# Reading an Interface: Substitutions Against Phage PVL Protein

Target, Phage PVL protein: MAKIKKEVEMTLPELIQWGWKNRITEKAFYSNLDGGSVYFDMLQNISIEHEIAVNETFTVEIEESITEETAIPRLLEVRNAIPSKEEGWKDLKILKSYMYGNRTISEVKNEHSVSIYILNDDMTMTLIWKDGELV

Starting binder, the first baseline: GRKKKRKERRRKKRKKKEFKKERDKIFAKFEKAQDKFVEKAEKIFKKAQKNGASKEEVKKLSDQLSQEMQQIFKKYKERYEKAKKRILQ

Folding the sequences together gives this model.
């Protein structure tokens, strides 16, 4: 099942709850204001270096499973732009890419859709739907 | 310290916003180039149909035109990469 990575900003309590729940070990997180840090050790004990103000946040990358109803920041749909029902010409296709912002697979797919990708910031593409099915 | 790093984060955020605007312009031009190419391809296929092209000839023509569409994508991917480097460096 395909997954999307996204960044979430967390307060200190949220980070600690998330880190324990997700069994984070041997990893440090640094405040977005470059103030304090939170370290989860091998046993999930927490150590905090420097002061962390109540309004400081930490940027955490999380993974989320994709369904056809998941809103995705940038989608690239590839579909046949010139479908034909005529005998002998059914194999005719020119695959055109369509770009969508903050849409779901359900909103963009149609009978001529061949594949749907997440369009990453570097123009690389991650296949997430093909021939009617999530990948 | 904190004051200097906060100013640097604000500068990076402003550059990311500038890049997103340029990215959107590049994508808009890419869509228009694809539209023009689809129109060209439709005319070529209609002419092939009138001339009685075989399934093999249609498949070959479809493959050739699809390869040309990929070159359009490559052109705009390169523009994207250049804009990213210029703005976000």
């Amino acid at each position: 099942m395909a997954k999307i990575k996204k960044e979430v900003e967390m307060t200190l309590p949220e980070l600690i709850q998330w880190g324990w729940k997700n069994r984070i070990t041997e990893k440090a997180f640094y405040s977005n204001l470059d103030g304090g840090s939170v370290y989860f050790d091998m046993l999930q004990n927490i150590s905090i270096e420097h002061e962390i103000a109540v309004n400081e946040t930490f940027t955490v990358e999380i993974e989320e499973s994709i369904t056809e109803e998941t809103a995705i920041p940038r989608l690239l749909e590839v579909r046949n732009a010139i479908p034909s029902k005529e005998e002998g010409w059914k194999d005719l296709k020119i695959l055109k890419s369509y770009m969508y912002g903050n849409r779901t697979i359900s909103e963009v797919k149609n009978e001529h859709s061949v594949s749907i990708y997440i369009l990453n910031d570097d123009m690389t593409m991650t296949l997430i739907w093909k021939d009617g099915e999530l990948v | 310290g904190r004051k200097k790093k906060r100013k640097e984060r604000r500068r990076k955020k402003r550059k990311k916003k500038e890049f997103k605007k340029e990215r959107d312009k590049i994508f808009a031009k890419f869509e228009k180039a694809q539209d023009k190419f689809v129109e060209k391809a439709e005319k070529i296929f209609k002419k092939a149909q009138k001339n009685g092209a075989s399934k093999e000839e249609v498949k070959k023509l479809s493959d050739q035109l699809s390869q040309e569409m990929q070159q359009i994508f490559k052109k705009y991917k390169e523009r994207y990469e250049k804009a990213k480097k210029r703005i976000l460096q």

Every structure here, and every effect on binding, comes from a prediction model's view of the interface; nothing was measured in the laboratory.

## Arg9Glu/Glu42Pro/Tyr80His

Does Arg9Glu/Glu42Pro/Tyr80His improve complementarity at the interface with the target? No, predicted binding worsens. In the baseline, binder Arg9 and Glu42 lie on helix 1: Arg9 forms a salt bridge with target Asp34, and Glu42 packs against target Ile82. Tyr80, on helix 2, hydrogen-bonds to the backbone of target Asp121 and touches Asp122 and Met123. The new design has no reliably predicted placement, so its contacts can't be compared. Glu9 would put a negative charge where Arg9 met an acid, a likely part of the problem. The baseline stays.

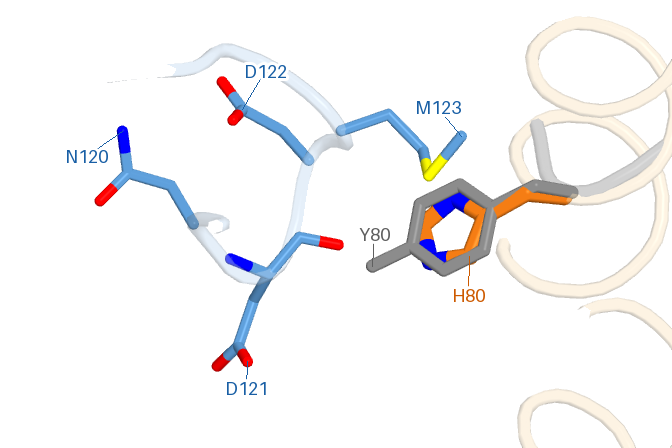
Close-up of Tyr80His laid onto the earlier design's pose, with the old side chain gray, the new one orange, and target residues Asn120, Asp121, Asp122 and Met123 blue. These views use one predicted model apiece and draw its polar contacts as dashes; the description keeps to bonds found in a majority of the models.

## Ala48Leu/Lys84Thr

Does Ala48Leu/Lys84Thr make the binder–target association less stable? Yes, the association is predicted to become less stable. Yet both positions are marginal in the baseline: binder Ala48, on helix 1, only grazes target Trp89, and Lys84, on helix 2, only grazes target Asp121 and Asp122. Thr84 removes a positive charge near two acids, which may matter a little. With no dependable pose for the variant, the contacts don't settle the cause. The baseline is unchanged.

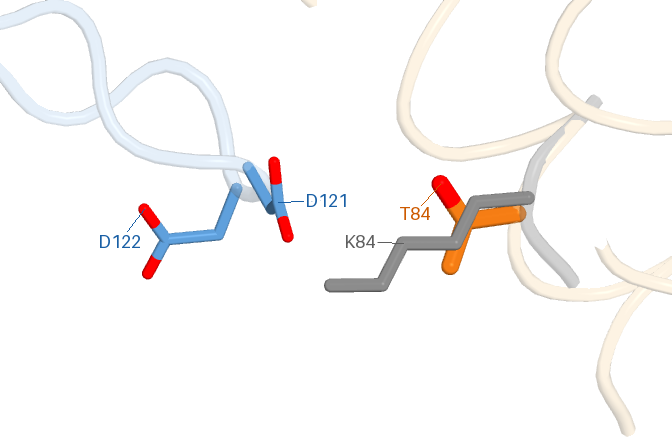
Close-up of Lys84Thr laid onto the earlier design's pose, near target residues Asp121 and Asp122.

## Arg9Asp/Asp35Ala/Val38Leu

What does Arg9Asp/Asp35Ala/Val38Leu do to binding? It weakens binding, according to the prediction. All three positions are on helix 1. In the baseline, binder Arg9 pairs with target Asp34, Asp35 pairs with target Lys96, and Val38 packs on target Ala81 and Lys96. Asp9 would face an acid, and Ala35 can't form a salt bridge, so lost charge pairing is a reasonable suspicion. The model offers no trustworthy arrangement to confirm it, and the three changes can't be separated. The baseline holds.

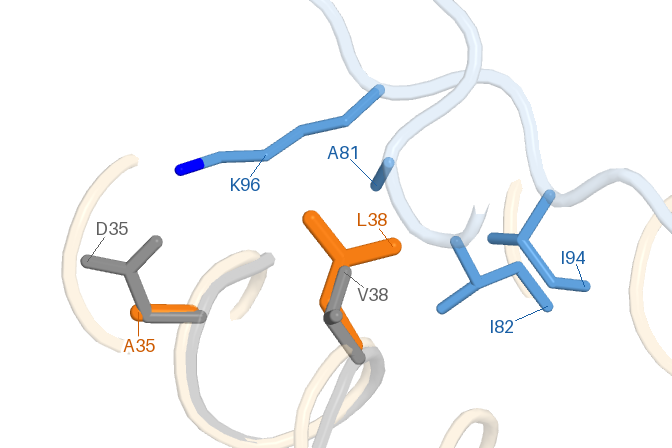
Close-up of Val38Leu and Asp35Ala laid onto the earlier design's pose, near target residues Ala81, Ile82, Ile94 and Lys96.

## Arg2Lys/Lys3Phe/Lys4Leu

Can you tell me, please, whether binding to the target gets worse or better with the Arg2Lys/Lys3Phe/Lys4Leu variant? Better, most likely, says the model. These residues sit in the loop before helix 1, and in the baseline none has a steady target contact. Now binder Lys2 packs on target Tyr39 and hydrogen-bonds to Ser47. Phe3 packs on Ser37, Val38, Tyr39, Ser47 and Glu49, while Leu4 packs on Tyr30 and uses its backbone to hydrogen-bond there. Binder Arg6 also gains a salt bridge with Asp34. Nonpolar side chains probably suit this tyrosine-lined surface better than a run of charges. All three substitutions carry forward in the new baseline.

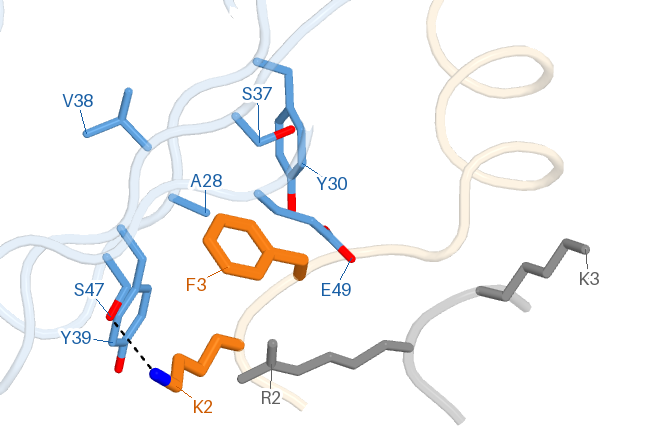
Close-up of Lys3Phe and Arg2Lys, with the old binder laid onto the new pose, near target residues Ala28, Tyr30, Ser37, Val38, Tyr39, Ser47 and Glu49.

## Arg9His/Lys55Glu/Tyr80Arg

Does Arg9His/Lys55Glu/Tyr80Arg improve complementarity at the interface with the target? No, predicted binding worsens by a wide margin. Binder His9 still packs on target Tyr30 but loses Arg9's hydrogen bonds to Ser37 and to the backbones of Gly35 and Gly36. On helix 2, Glu55 gives up Lys55's hold on target Gly88 and Trp89. Arg80 keeps a hydrogen bond to the Asp121 backbone but no longer packs on Met123. The lost polar contacts plausibly contribute, though no single change can be blamed. The baseline stays.

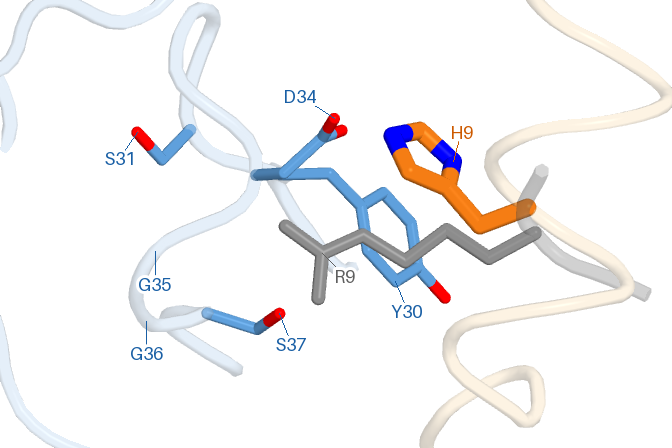
Close-up of Arg9His near target residues Tyr30, Ser31, Asp34, Gly35, Gly36 and Ser37.

## Phe3Ala/Lys55Arg

Does Phe3Ala/Lys55Arg make the binder–target association less stable? Yes, it is predicted to become less stable. In the loop, binder Ala3 makes none of Phe3's target contacts, and neighbors Lys2 and Leu4 lose their hydrogen bonds to Ser47 and Tyr30. On helix 2, Arg55 keeps the hydrogen bond to the Gly88 backbone and adds a salt bridge with target Asp91, but stops packing on Trp89. Alanine is probably too small to replace the phenylalanine's nonpolar surface. The baseline remains.

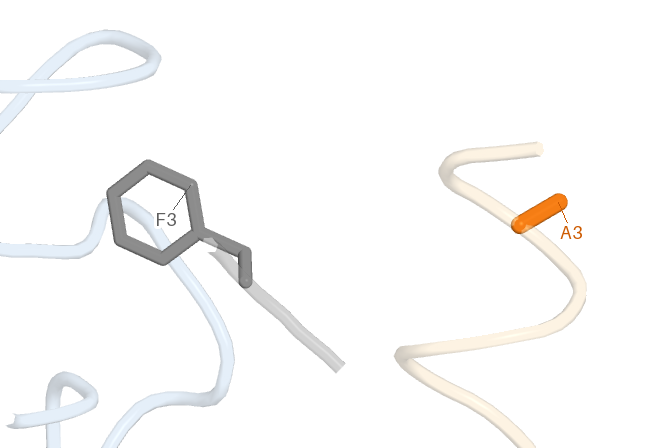
Close-up of Phe3Ala, with the old binder laid onto the new pose and no target residue close enough to be drawn.

## Lys20Asn/Phe27Trp/Tyr76Leu

What does Lys20Asn/Phe27Trp/Tyr76Leu do to binding? Nothing notable; predicted binding holds steady. On helix 1, binder Asn20 loses Lys20's salt bridge with target Glu7. Trp27 keeps Phe27's packing on Arg74, Leu119 and Met123, swapping Asp121 for Met99. On helix 2, Leu76 is left with only slight contact to Met123. Another large aromatic at position 27 may help offset the losses. A tie doesn't displace the baseline.

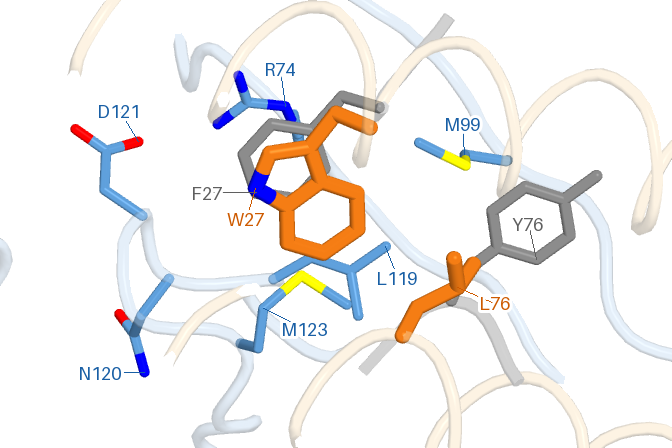
Close-up of Phe27Trp and Tyr76Leu near target residues Arg74, Met99, Leu119, Asn120, Asp121 and Met123.

## Lys2Met/Phe3Val/Tyr76Arg

Can you tell me, please, whether binding to the target gets worse or better with the Lys2Met/Phe3Val/Tyr76Arg variant? Most likely neither, by the model's reckoning. That is surprising: binder Met2 merely brushes target Glu49, and Val3 has no lasting contact where Phe3 had five. On helix 2, Arg76 trades packing on Met123 for a hydrogen bond to Ser97. The binder also adopts a different pose, so a residue-by-residue comparison doesn't explain the tie. The baseline is kept.

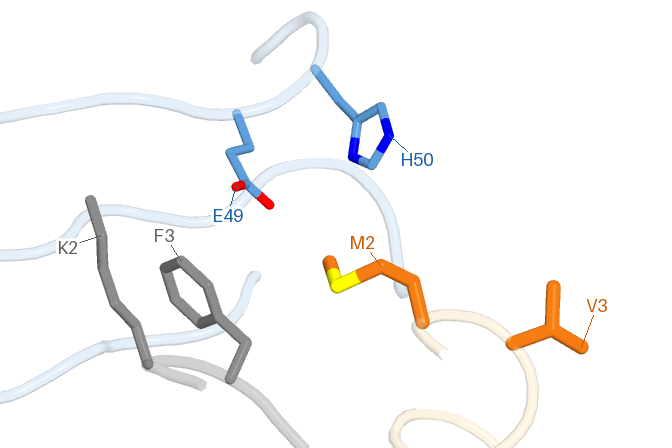
Close-up of Phe3Val and Lys2Met, with the old binder laid onto the new pose, near target residues Glu49 and His50.

## Arg9Pro/Phe45Trp/Lys55Glu

Does Arg9Pro/Phe45Trp/Lys55Glu improve complementarity at the interface with the target? No, predicted binding worsens greatly. In the baseline, binder Arg9 reaches target Tyr30, Gly35, Gly36 and Ser37; Phe45, also on helix 1, packs on Ile82 and Ile94; Lys55 on helix 2 holds Gly88 and Trp89. No convincing pose emerges for the variant. Proline commonly disrupts helices and can't replace arginine's hydrogen bonds, so it is a suspect, but not an isolated one. The baseline stands.

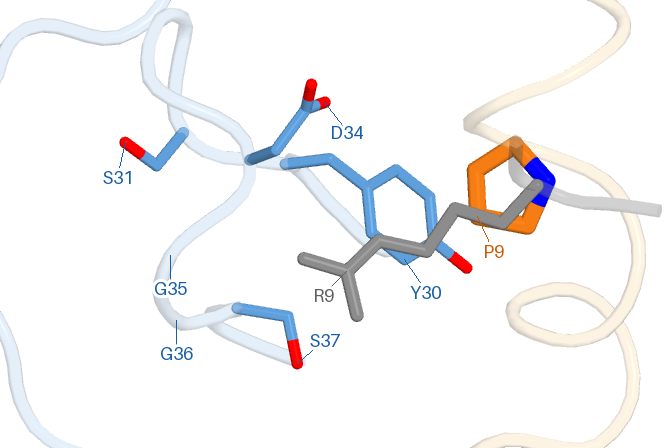
Close-up of Arg9Pro near target residues Tyr30, Ser31, Asp34, Gly35, Gly36 and Ser37.

## Phe3Asn/Phe27Glu/Tyr76Pro

Does Phe3Asn/Phe27Glu/Tyr76Pro make the binder–target association less stable? Yes, much less stable, the model predicts. Binder Asn3 loses Phe3's loop contacts. On helix 1, Glu27 gains a salt bridge with target Arg74 and keeps Met123, but drops Leu119 and Asp121. Pro76, on helix 2, still packs on Met123. The pose shifts as well. One new charge pair probably doesn't repay the lost aromatic packing. The baseline is unchanged.

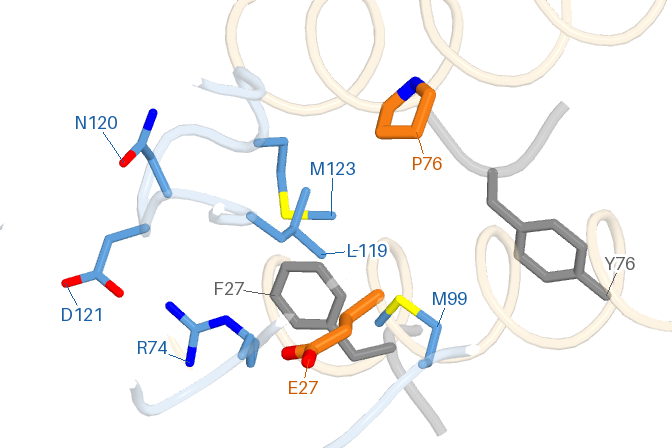
Close-up of Phe27Glu and Tyr76Pro near target residues Arg74, Met99, Leu119, Asn120, Asp121 and Met123.

## Lys13Phe/Phe27Tyr/Val38Gln

What does Lys13Phe/Phe27Tyr/Val38Gln do to binding? It weakens binding, on the model's account. All three sit on helix 1. Binder Phe13 loses Lys13's hydrogen bond to the backbone of target Asn32. Tyr27 retains all of Phe27's packing and adds hydrogen bonds to the Asn120 and Asp121 backbones. Gln38 exchanges packing on Lys96 and Tyr98 for contacts with Ser97. The losses at 13 and 38 may outweigh the gains at 27, but the trio isn't separated. The baseline stays.

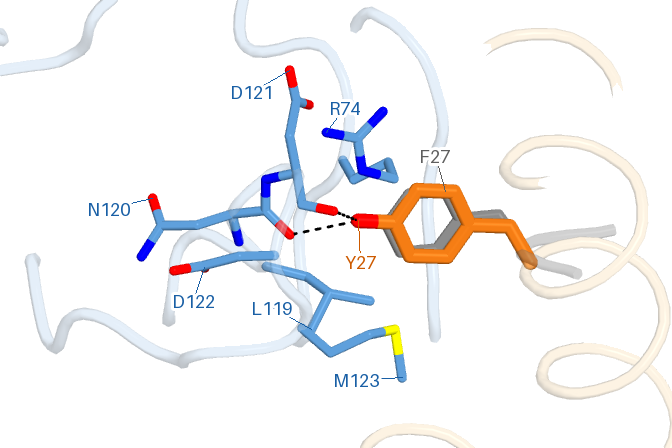
Close-up of Phe27Tyr near target residues Arg74, Leu119, Asn120, Asp121, Asp122 and Met123.

## Phe3Met/Phe27Asp/Ser62Phe

Can you tell me, please, whether binding to the target gets worse or better with the Phe3Met/Phe27Asp/Ser62Phe variant? Worse, most likely, in the computed ranking. Binder Met3 has no steady contact in the loop region. On helix 1, Asp27 pairs with target Arg74 and touches Met99, but loses Leu119, Asp121 and Met123. On helix 2, Phe62 gains packing on Leu92, Lys93 and Ile94. The pose shifts, and the added contacts at 62 apparently don't compensate for the nonpolar packing lost elsewhere. The baseline remains.

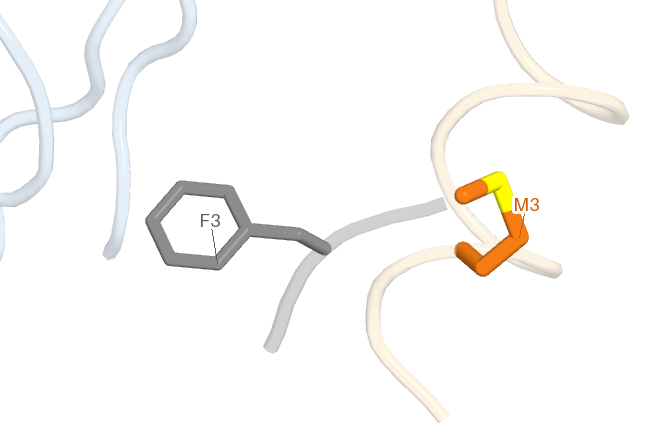
Close-up of Phe3Met, with the old binder laid onto the new pose and no target residue close enough to be drawn.

## Asp35Asn/Ser62Asn/Met69Gln

Does Asp35Asn/Ser62Asn/Met69Gln improve complementarity at the interface with the target? Yes, predicted binding improves. Binder Asn35, on helix 1, hydrogen-bonds to target Ser97, where Asp35 had no steady contact in this baseline. On helix 2, Asn62 packs on Leu92, while Gln69 remains at the fringe. Some contacts from Gln34 and Glu42 disappear. An uncharged polar group may suit Ser97, but the gain belongs to the set. All three substitutions join the baseline.

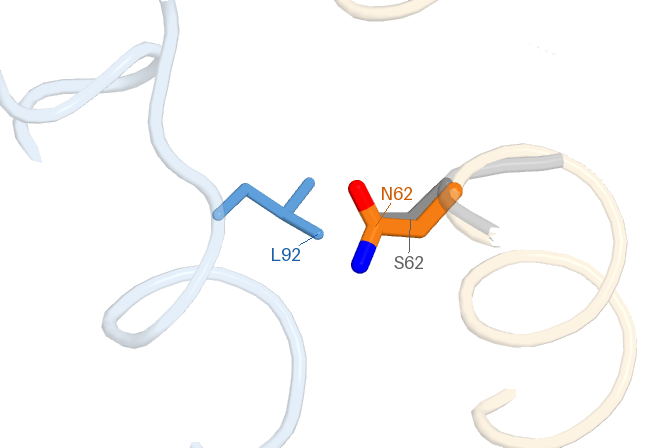
Close-up of Ser62Asn, with the old binder laid onto the new pose, near target residue Leu92.

## Phe27Gln/Phe45His/Asn62His

Does Phe27Gln/Phe45His/Asn62His make the binder–target association less stable? Yes, far less stable, by prediction. On helix 1, binder Gln27 hydrogen-bonds to target Arg74 and the Asp121 backbone but no longer packs on Met123. His45 swaps Ala81, Ile82 and Leu92 for Ile94 alone. His62, on helix 2, moves from Leu92 to Ile94 and Leu95. Replacing two phenylalanines with more polar side chains probably costs nonpolar contact. The baseline holds.

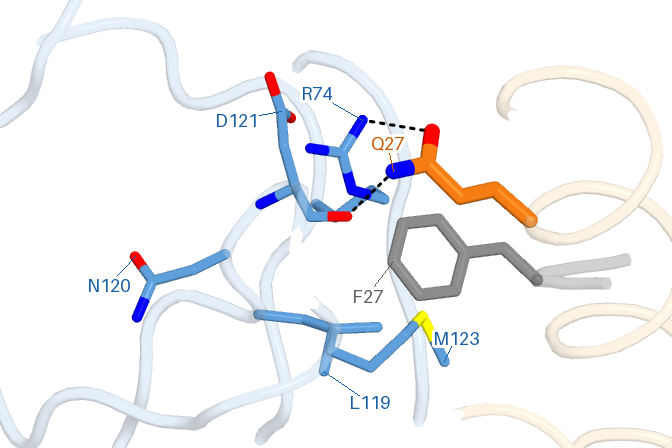
Close-up of Phe27Gln near target residues Arg74, Leu119, Asn120, Asp121 and Met123.

## Lys2Val/Glu31His

What does Lys2Val/Glu31His do to binding? It strengthens binding, in the model's estimate. In the loop, binder Val2 keeps the packing on target Tyr39 but gives up Lys2's hydrogen bond to Ser47. On helix 1, His31 replaces Glu31's contacts at Met99 with a hydrogen bond to Ser97 and packing across Ser97, Tyr98, Met99 and Tyr100. An aromatic, polar histidine plausibly suits that mixed strip, though the two changes arrive together. Both enter the new baseline.

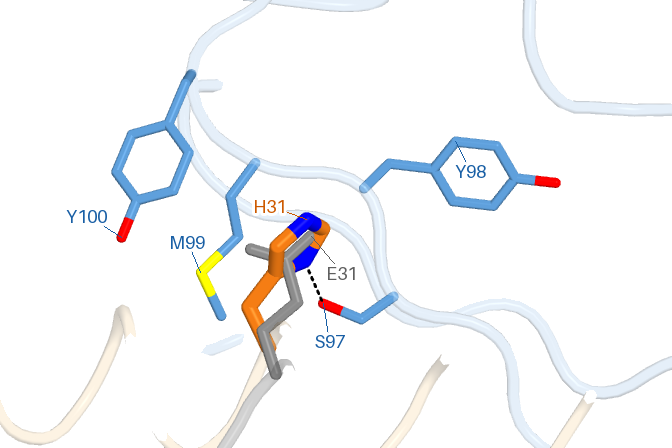
Close-up of Glu31His near target residues Ser97, Tyr98, Met99 and Tyr100.

## Arg9Lys/Phe30Ala

Can you tell me, please, whether binding to the target gets worse or better with the Arg9Lys/Phe30Ala variant? Worse, most likely, the prediction says. Both are on helix 1. Binder Lys9 keeps target Tyr30 and Ser37 but loses the hydrogen bond to the Gly35 backbone. Ala30 loses all of Phe30's packing on Met99, Leu119 and Met123. The small alanine probably leaves that nonpolar patch underfilled. The baseline stays.

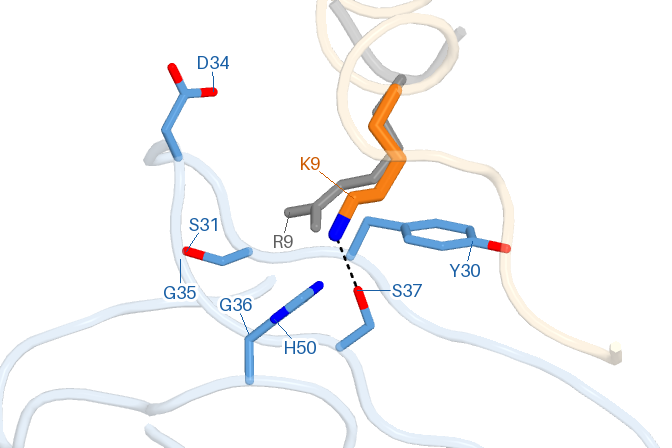
Close-up of Arg9Lys near target residues Tyr30, Ser31, Asp34, Gly35, Gly36, Ser37 and His50.

## Arg23Tyr/Ala41Met

Does Arg23Tyr/Ala41Met improve complementarity at the interface with the target? No, predicted binding worsens severely. Binder Tyr23, on helix 1, still packs on target Asp121 and hydrogen-bonds to its backbone, but Arg23's salt bridge is gone. Met41, on the same helix, stays peripheral. Elsewhere, Lys20 loses its salt bridge with Glu7. Losing positive charge beside an acid is a likely contributor. The baseline is retained.

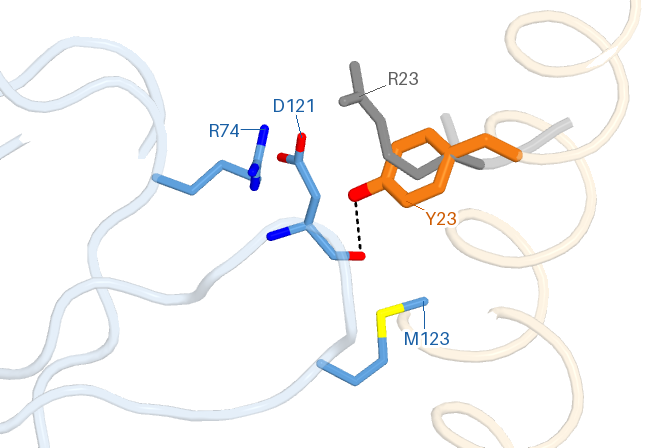
Close-up of Arg23Tyr near target residues Arg74, Asp121 and Met123.

## Asp24Glu/Phe45Leu

Does Asp24Glu/Phe45Leu make the binder–target association less stable? No, its predicted stability is about the same. Both positions are on helix 1. Binder Asp24 only skims target Tyr100, and Glu24 has no steady contact. Leu45 keeps Ile82 and trades Ala81 and Leu92 for Ile94 and Lys96. Leucine is still nonpolar, which may be why the change is tolerated. The baseline is not replaced.

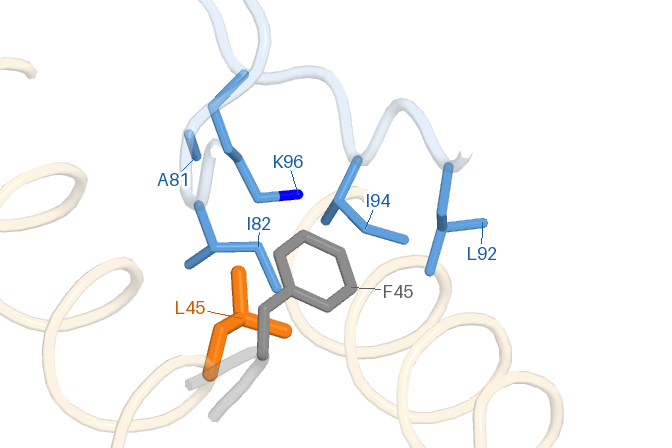
Close-up of Phe45Leu near target residues Ala81, Ile82, Leu92, Ile94 and Lys96.

## Phe3His/Phe30Val/Phe45Tyr

What does Phe3His/Phe30Val/Phe45Tyr do to binding? It weakens binding, the model predicts. In the loop, binder His3 gains hydrogen bonds at target Ser37 and Ser47 but loses packing on Ala28, Tyr30 and Ser47. On helix 1, Val30 keeps Met99 but loses Leu119 and Met123, while Tyr45 preserves Phe45's contacts. Reduced nonpolar packing at 3 and 30 is a plausible reason. The baseline stays.

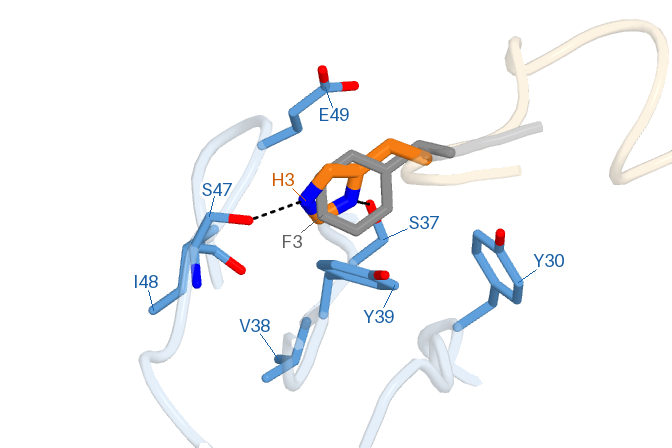
Close-up of Phe3His near target residues Tyr30, Ser37, Val38, Tyr39, Ser47, Ile48 and Glu49.

## The best design

The best design is the baseline set by Lys2Val/Glu31His, with the earlier gains retained. Its predicted binding is far better than the start's.

Final binder: GVFLKRKERRRKKRKKKEFKKERDKIFAKFHKAQNKFVEKAEKIFKKAQKNGASKEEVKKLNDQLSQEQQQIFKKYKERYEKAKKRILQ

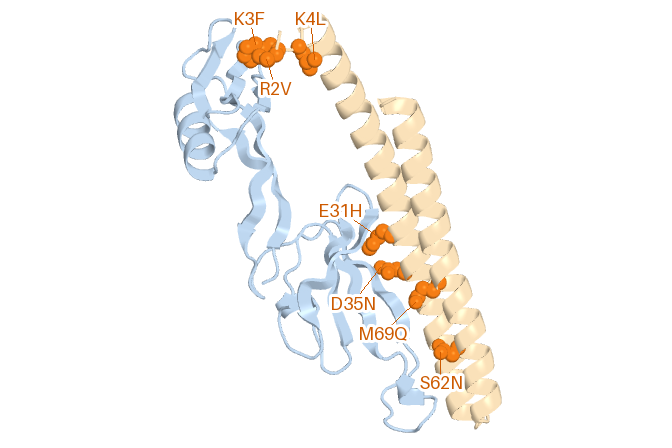
The whole final complex, with the target pale blue, the binder pale orange, and side chains that differ from the start shown as orange spheres.

## What this target wants from a binder

What do the predictions favor? First, a nonpolar loop at binder positions 2 to 4, set against target Tyr30, Val38 and Tyr39. Phe3 is the broadest contact there. Ala, Asn, Met and His all appear in weaker sets, though Val appears in a tie with a different pose.

Next, keep positive charge at positions 9 and 23. Arg9 serves the loop around target Gly35 and Ser37, and Arg23 pairs with Asp121. Every replacement tried at either position belongs to a weaker set, even Lys9.

Along helix 1, favor large nonpolar side chains at 27, 30 and 45. Trp27 and Leu45 occur in ties, whereas Glu, Asp or Gln at 27, Ala or Val at 30, and His at 45 accompany losses. Near target Ser97, His31 and Asn35 look favorable, though each arrived with company.

On helix 2, Lys55 and Tyr80 are best left alone on present evidence. What should be avoided? Acids at 9 or 55, polar swaps for the packed phenylalanines, and proline within the helices. Because most substitutions were tested together, treat these as predicted preferences, not proven rules.